Side-chain swaps in a minibinder against a SUKH-4 family immunity protein

The target is a SUKH-4 family immunity protein from Streptomyces sp. ISL-12.

Target sequence: MRRAGLGSDEVELLSERGLPEDVHRMFVRNADRELELAESPATGPLVFLGDFEDGVNSYYLSKTDGSVWMKKGYADEQSSFIRVNTSLNSLQRILYIWELFVCSGVHEEDDLYDSLVERTVAAAEDADPEVFEDEEGWWPRVFEEVELGVLAPE

Starting binder sequence: MDEEKEEFLELLEGLNFKIISYNPDEINEKFFKLARKYKKNGIKIPKKLIKGYLSFLRNFRKAIFSAPSKEKKESLRIYIEAVKKVKKLIK

In silico complex, binder last:
């Protein structure tokens, strides 16, 4: 009997078809850890997807409902997982939006930077509105770093 | 307060941003103490001070992700808390 939403076969198929190798460090595949399993009381069973930047923080896919979670390597075990996206598809859309932002060539010192960030955040929120409802959520905090210019394209 | 601001900005200009050779907690403490002095006296925190500190945080962030793995977790925790505090300060 399969769980509602996603099974192991569906996760493997989606991983093979959809996830990029490296989206300007925002998402980086890690072949040594692909399909690595994790679990927590808050999330249930998870499957590794890739690294955020250097991999202190890592993306996981929920086997229960297909949502995407971040394991925060700097947090203690009880608070180490936070929801990133409601689905793998919305993660892929936000990663594409990030690629467009980086490829625009605008630097944090440009007069156009603030307006481009604003449009980028609006597009990302449109891709997965629910995960932007909590200002302490993963993407809201990442985009705050972008707005401040402390996380910006090289 | 303006002399303290200039001393702090000169301190930041002297840092080596290739490695974490400085104490980030000390840098953060100096900034926030100075920022609180401006607010306590009813004076707007100078934009130059804020910009200098944000530039430090950007460089500190980059240095974390280039550092040996044993230093990364604690440094990242320090960075994230600093970002939270500066956001609240300038919001």
């Amino acid at each position: 009997m399969r769980r509602a939403g996603l099974g192991s076969d569906e996760v493997e198929l989606l991983s093979e078809r959809g996830l990029p190798e490296d989206v300007h460090r925002m998402f980086v595949r890690n072949a040594d850890r692909e399909l690595e399993l994790a679990e927590s009381p808050a999330t249930g069973p998870l499957v590794f997807l890739g690294d955020f930047e250097d991999g202190v923080n890592s993306y996981y896919l929920s086997k229960t409902d297909g949502s995407v979670w971040m394991k925060k390597g700097y947090a203690d075990e009880q608070s180490s997982f936070i929801r990133v996206n409601t689905s793998l598809n919305s993660l892929q859309r936000i990663l594409y939006i990030w690629e467009l932002f980086v490829c625009s060539g605008v630097h944090e010192e440009d007069d156009l930077y603030d307006s481009l960030v604003e449009r980028t955040v609006a597009a990302a929120e449109d891709a997965d509105p629910e995960v932007f409802e909590d200002e302490e959520g993963w993407w809201p905090r990442v985009f705050e770093e972008v707005e401040l210019g402390v996380l910006a394209p090289e | 307060m303006d002399e303290e601001k200039e001393e702090f900005l000169e301190l930041l200009e002297g840092l080596n941003f290739k490695i974490i050779s400085y104490n980030p907690d000390e840098i953060n403490e100096k900034f926030f103490k100075l920022a609180r002095k401006y607010k306590k006296n009813g004076i707007k925190i100078p934009k130059k001070l804020i910009k200098g500190y944000l530039s430090f945080l950007r460089n500190f962030r980059k240095a974390i992700f280039s550092a040996p793995s044993k230093e990364k977790k604690e440094s990242l925790r320090i960075y994230i808390e600093a970002v939270k505090k500066v956001k609240k300060l300038i919001k």

All structures and outcomes here are predicted computationally, not measured by experiment.

The first candidate, R58H/K73T, is strongly disfavored by the calculation relative to its parent, the starting design. In the parent, R58 on binder helix 3 forms a salt bridge with target E108, lies against V150 and A152, and hydrogen-bonds to the backbone of G149. Binder K73, on helix 4, only grazes the target. The candidate cannot be placed reliably. A shorter, mostly neutral histidine probably cannot replace the arginine, though either swap could contribute.

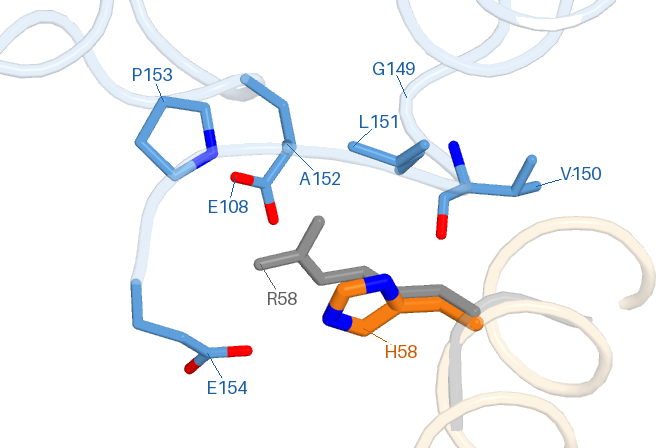
R58H overlaid on the parent's pose near target E108, G149 and V150, with the old side chain gray, the new one orange and target residues blue. Dashes in these pictures mark polar contacts in a single prediction; the discussion ignores those that don't recur across predictions.

The calculation strongly disfavors L54D. Binder L54, on helix 3, rests against target L148 and V150, and with aspartate there the model finds no dependable arrangement. The likely cost is that of drawing a charged group out of water to face two hydrocarbon side chains.

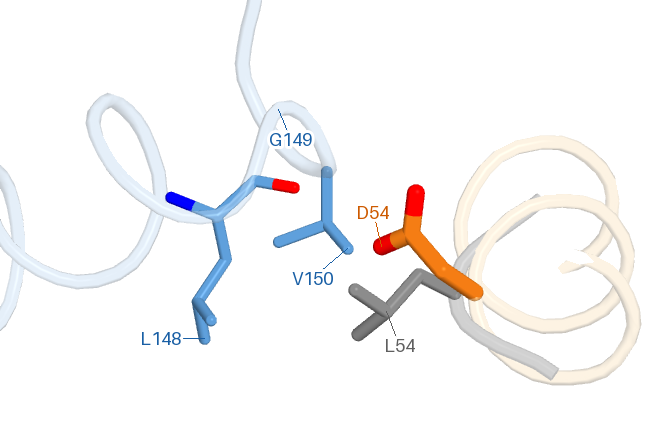
L54D superimposed on the parent's pose, beside target L148, G149 and V150.

K62Y/F65Y is disfavored by a wide margin. On binder helix 3, K62 gives up its salt bridge with target E154, and Y62 finds no lasting partner. Y65 keeps the phenylalanine's contact with target E53 and adds D54, while binder K84 gains a salt bridge to target E136. The lost charge pair may outweigh these gains, but the two swaps are not tested separately.

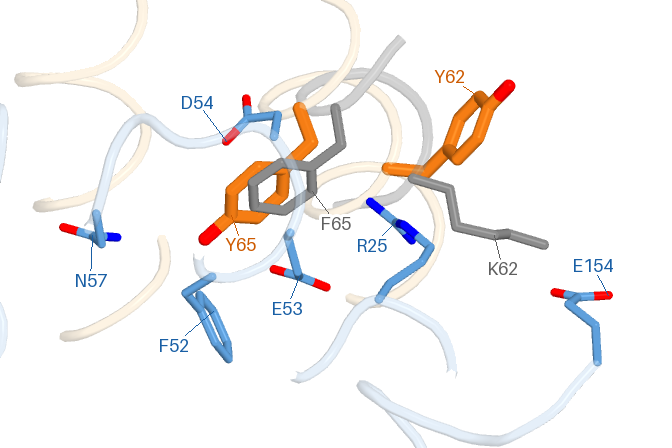
K62Y/F65Y with target residues including E53, D54 and E154.

With L57F/R58K, the candidate is heavily disfavored. Binder L57 and R58 both touch target V150 in the parent, and no trustworthy complex emerges once they are replaced. Lysine retains the charge but lacks arginine's flat guanidinium group, which can donate several hydrogen bonds. That difference may matter, or the larger phenylalanine may crowd the site.

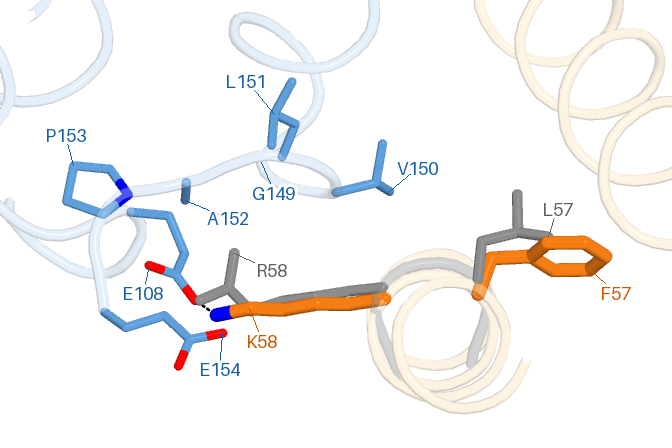
L57F/R58K alongside target E108 and the stretch from G149 to E154.

The single swap K72L is disfavored. K72, on binder helix 4, makes a salt bridge with target D54, whereas leucine settles against target V56 and Y74. Binder F65 also loses touch with target E53, although binder K84 pairs with target E136. The new nonpolar contacts seem a poor exchange for a positive charge beside this acidic loop.

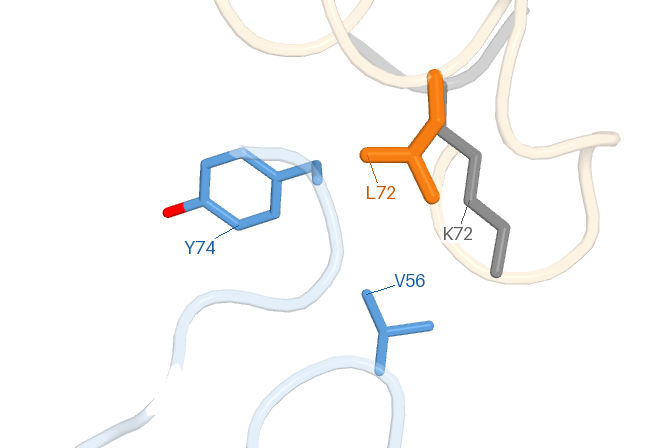
K72L near target V56 and Y74, with the parent binder overlaid on the new pose.

For K73I, the calculation comes out strongly against the candidate. Binder K73 only brushes target V56, G73 and Y74, and isoleucine makes no persistent contact. Even so, the binder shifts, and its I80 parts from target Y74. The lysine's faint contacts do not explain so large an effect.

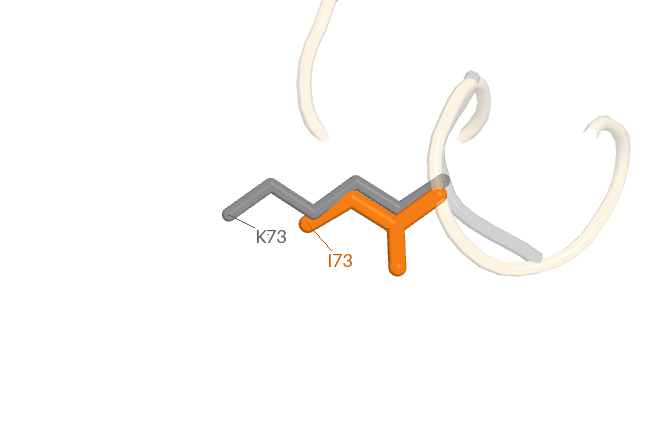
K73I with the parent binder superimposed on the new pose and no target residue near enough to draw.

L54E is strongly disfavored. Where the binder's leucine meets target L148 and V150, glutamate leaves the complex without a reliable placement. It is one methylene longer than aspartate yet fares similarly, which suggests that the difficulty lies in bringing a carboxylate to this nonpolar patch.

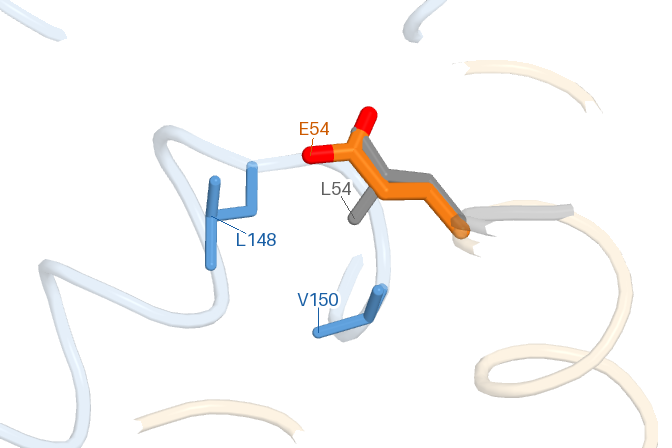
L54E set onto the parent's pose, next to target L148 and V150.

The charge reversal R58E is also sharply disfavored. No credible complex is predicted, so the glutamate's contacts are unknown. In the parent's arrangement it would face target E108 with a like charge and could not donate a hydrogen bond to the backbone of G149. Because this swap comes alone, it shows that binder position 58 is sensitive in its own right.

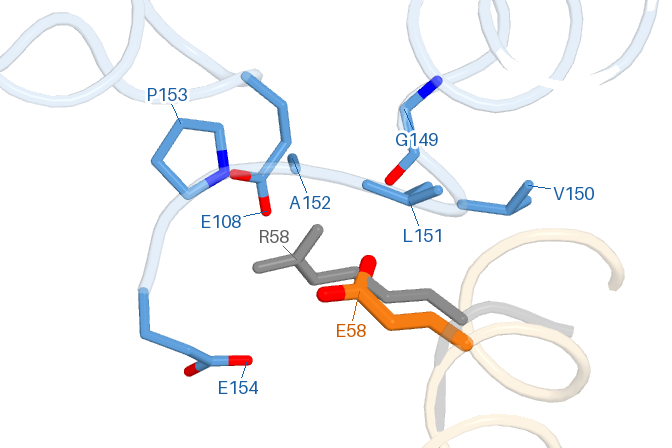
R58E overlaid on the parent's pose, with target E108, G149, V150 and A152.

R58P/K84Y is heavily disfavored by the calculation. Binder K84 has no stable partner in the parent, and the candidate's position on the target is uncertain. Proline removes the side chain that pairs with target E108 and tends to disrupt a helix. It is the likelier cause, although an effect of the tyrosine cannot be excluded.

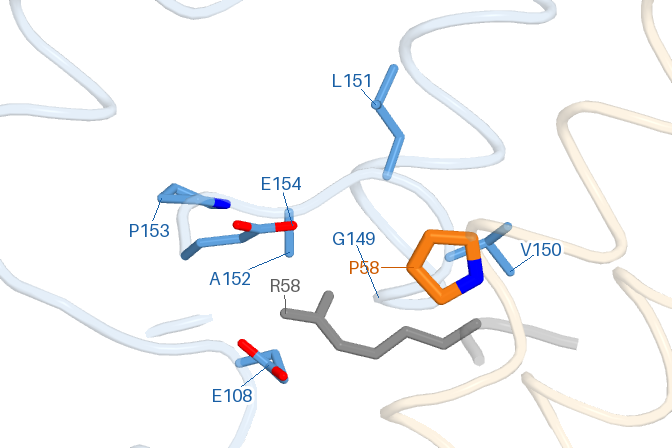
R58P with target E108 and residues G149 through E154.

I90M is neither favored nor disfavored. Near the end of binder helix 4, I90 scarcely reaches target L148, while methionine lies against it. The salt bridge between binder K84 and target E136 appears as well. These added contacts bring no clear predicted benefit, and the starting design remains the parent.

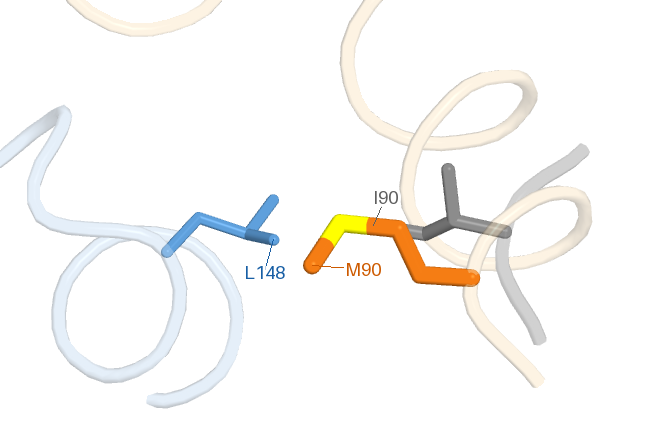
I90M beside target L148.

R61K proves strongly disfavored. From binder helix 3, R61 forms salt bridges with target E53 and E145 and leans on L151. Lysine preserves both bridges but loses the L151 contact. Charge alone is apparently insufficient here, and the reach and broad face of arginine probably fit this junction of acidic and nonpolar residues better.

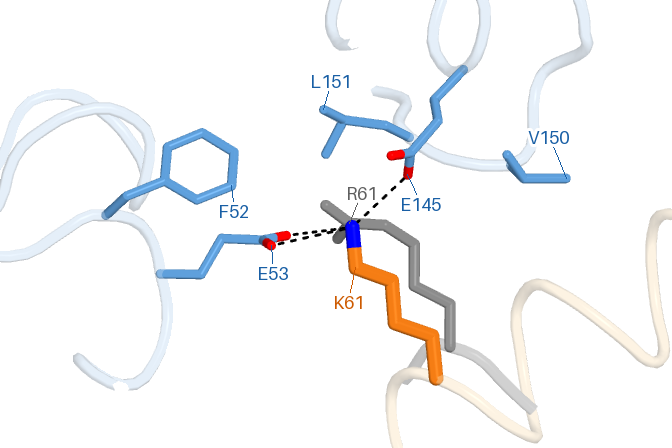
R61K among target F52, E53, E145, V150 and L151.

The pair K62L/R77Y is disfavored by a large margin. Binder K62 loses its salt bridge to target E154, and binder R77 its hydrogen bond to the backbone of target Y74. The binder adopts a different pose, in which L62 just skims target D54 and Y77 has no regular partner. Either polar link may help to set the parent's orientation.

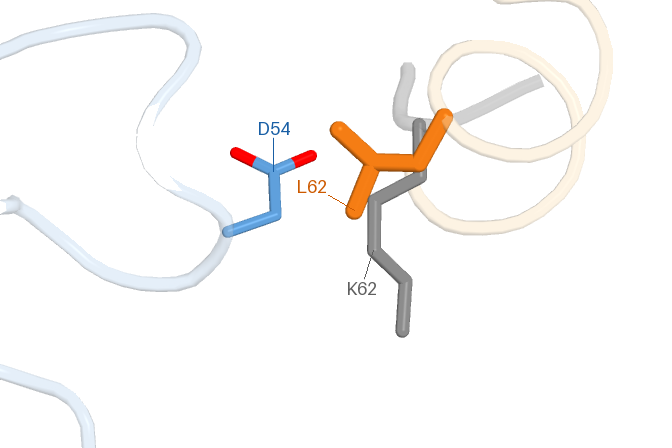
K62L near target D54, with the parent binder overlaid on the new pose.

I19V/K84H is favored by the calculation and becomes the parent. Binder position 19 lies in a loop and makes no sustained target contact with either side chain. On helix 4, H84 replaces an unengaged lysine, hydrogen-bonds to target E136 and E144, and rests against R141. Binder V83 also gains contact with target E145, and binder K87 with target L148. A compact, largely neutral ring plausibly suits a site that mixes acids with an arginine. The contacts point to K84H as the source of the gain, but neither swap is isolated, and both are carried forward.

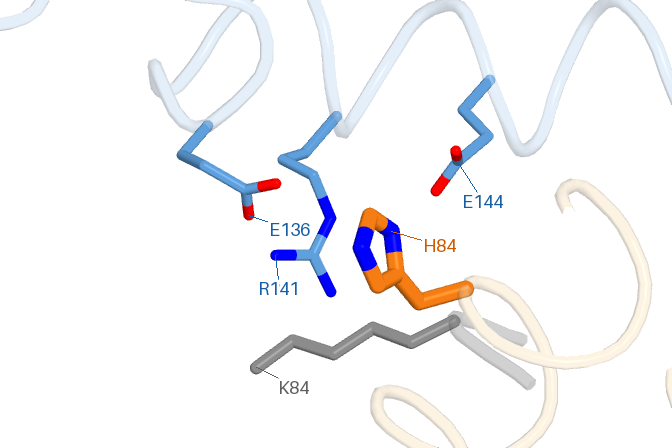
K84H with target E136, R141 and E144.

Against this new parent, K62R/K72R is strongly disfavored. The binder's lysines pair with target E154 and D54, respectively, but the arginines find other partners in a rearranged complex. R62 bridges to target E53 and D54 and touches V56 and Y74, while R72 bridges to target E136 and E144. Each also approaches a like charge, target R25 for R62 and target R141 for R72. That repulsion and the loss of the parent's pose may cost more than the new salt bridges return.

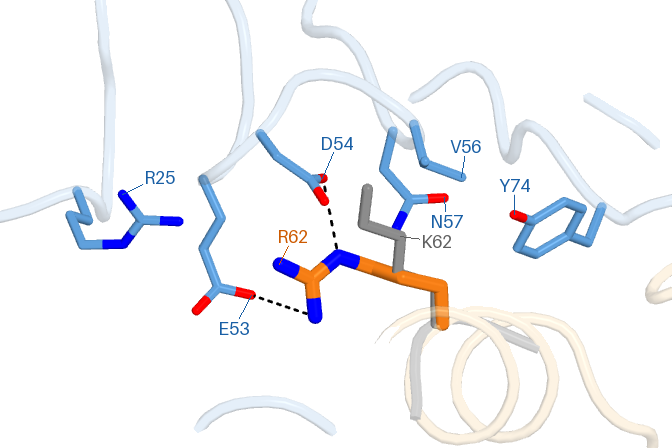
K62R near target R25, E53, D54, V56 and Y74, with the parent binder set onto the new pose.

K87A is favored by the calculation and joins I19V/K84H in the parent. Before the swap, K87 on binder helix 4 touches target E144 and L148 and forms a salt bridge with E147. Alanine keeps only the E144 contact, but its neighbors gain. Binder H84 adds a hydrogen bond to target R141 and closer contact with E136, and binder I80 makes a backbone hydrogen bond with R141. Trimming a long side chain may let this stretch of helix seat better, enough to repay the lost salt bridge.

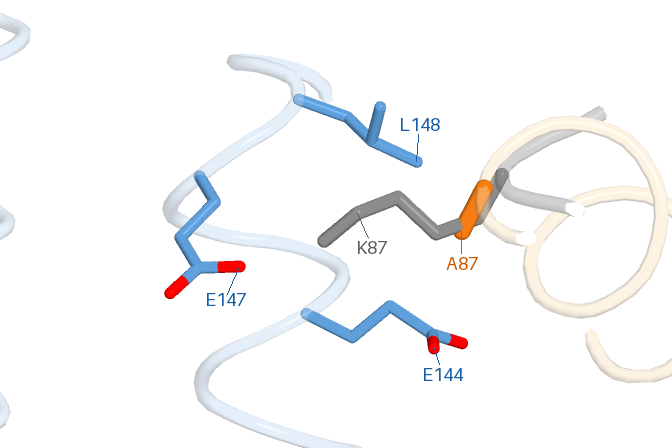
K87A beside target E144, E147 and L148.

L54F/K73R is disfavored. Binder L54 spans target L148 and V150, whereas phenylalanine reaches only L148, and binder L57 picks up contact with V150. In this parent, binder K73 sits against target G73, while arginine makes only glancing contact with target V56, G73 and Y74. Each swap keeps the chemical class of its residue, so a poorer match of shape at one or both sites is a reasonable inference.

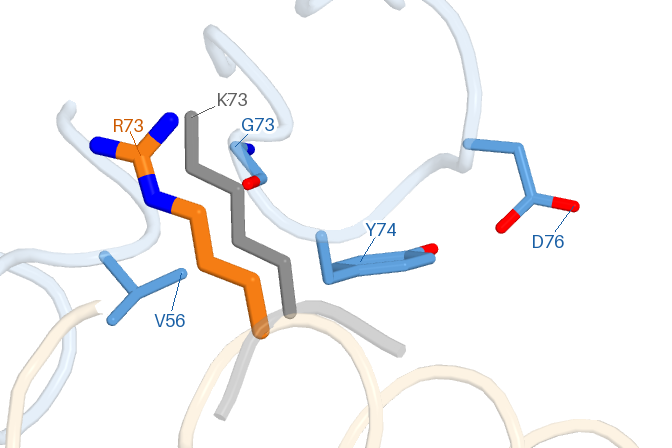
K73R with target V56, G73, Y74 and D76.

With R61Y/K88H, the candidate is strongly disfavored. Binder Y61 touches and hydrogen-bonds to target E53, but lacks the arginine's salt bridges to E53 and E145 and its contact with L151. On helix 4, binder K88 loses a salt bridge with target E136, and histidine merely grazes E135 and E144. Binder K72 also slips off target V56. Removing two positive charges from an acidic interface probably accounts for the result, though their shares are unknown.

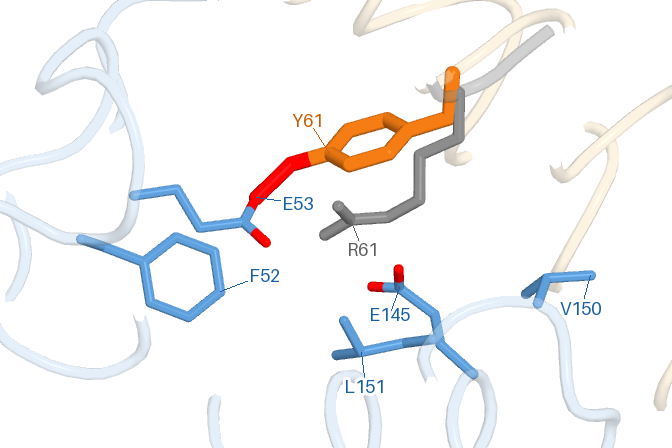
R61Y among target F52, E53, E145, V150 and L151.

The best design overall carries I19V/K84H/K87A. It is favored over the starting design, and its interface is predicted with confidence.

Final binder sequence: MDEEKEEFLELLEGLNFKVISYNPDEINEKFFKLARKYKKNGIKIPKKLIKGYLSFLRNFRKAIFSAPSKEKKESLRIYIEAVHKVAKLIK

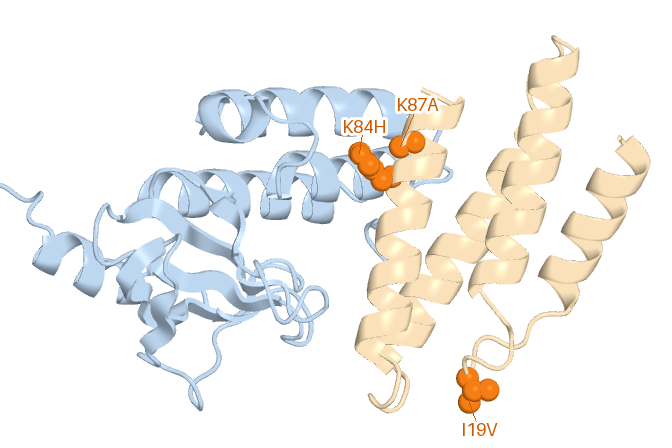
The whole final complex, with the target pale blue, the binder pale orange and the side chains of I19V/K84H/K87A as orange spheres.

The predictions favor a binder that meets this target's acidic residues with well-placed positive charges while covering its nonpolar patches. On helix 3, that means leucine at 54 against target L148 and V150, arginine at 58 reaching target E108, and arginine at 61 between target E53, E145 and L151. Lysine at 62 also appears worth keeping, although it is replaced only in paired swaps. On helix 4, the predictions favor lysine at 72 for target D54 and lysine at 73 beside target G73. Binder L76 and I80 cover target Y74, and binder Y79 hydrogen-bonds to target E145, but no alternatives to these three are tested. Farther along, the favored combination is histidine at 84 among target E136, R141 and E144, a small alanine at 87, and a retained lysine at 88 pairing with target E136.

The predictions argue against acidic side chains at binder positions 54 and 58, against leucine at 72 or isoleucine at 73, and against treating lysine and arginine as interchangeable. An added contact does not by itself improve predicted binding, and the favored designs refine the fit around target R141 and E144 while leaving binder L54, R58 and R61 in place.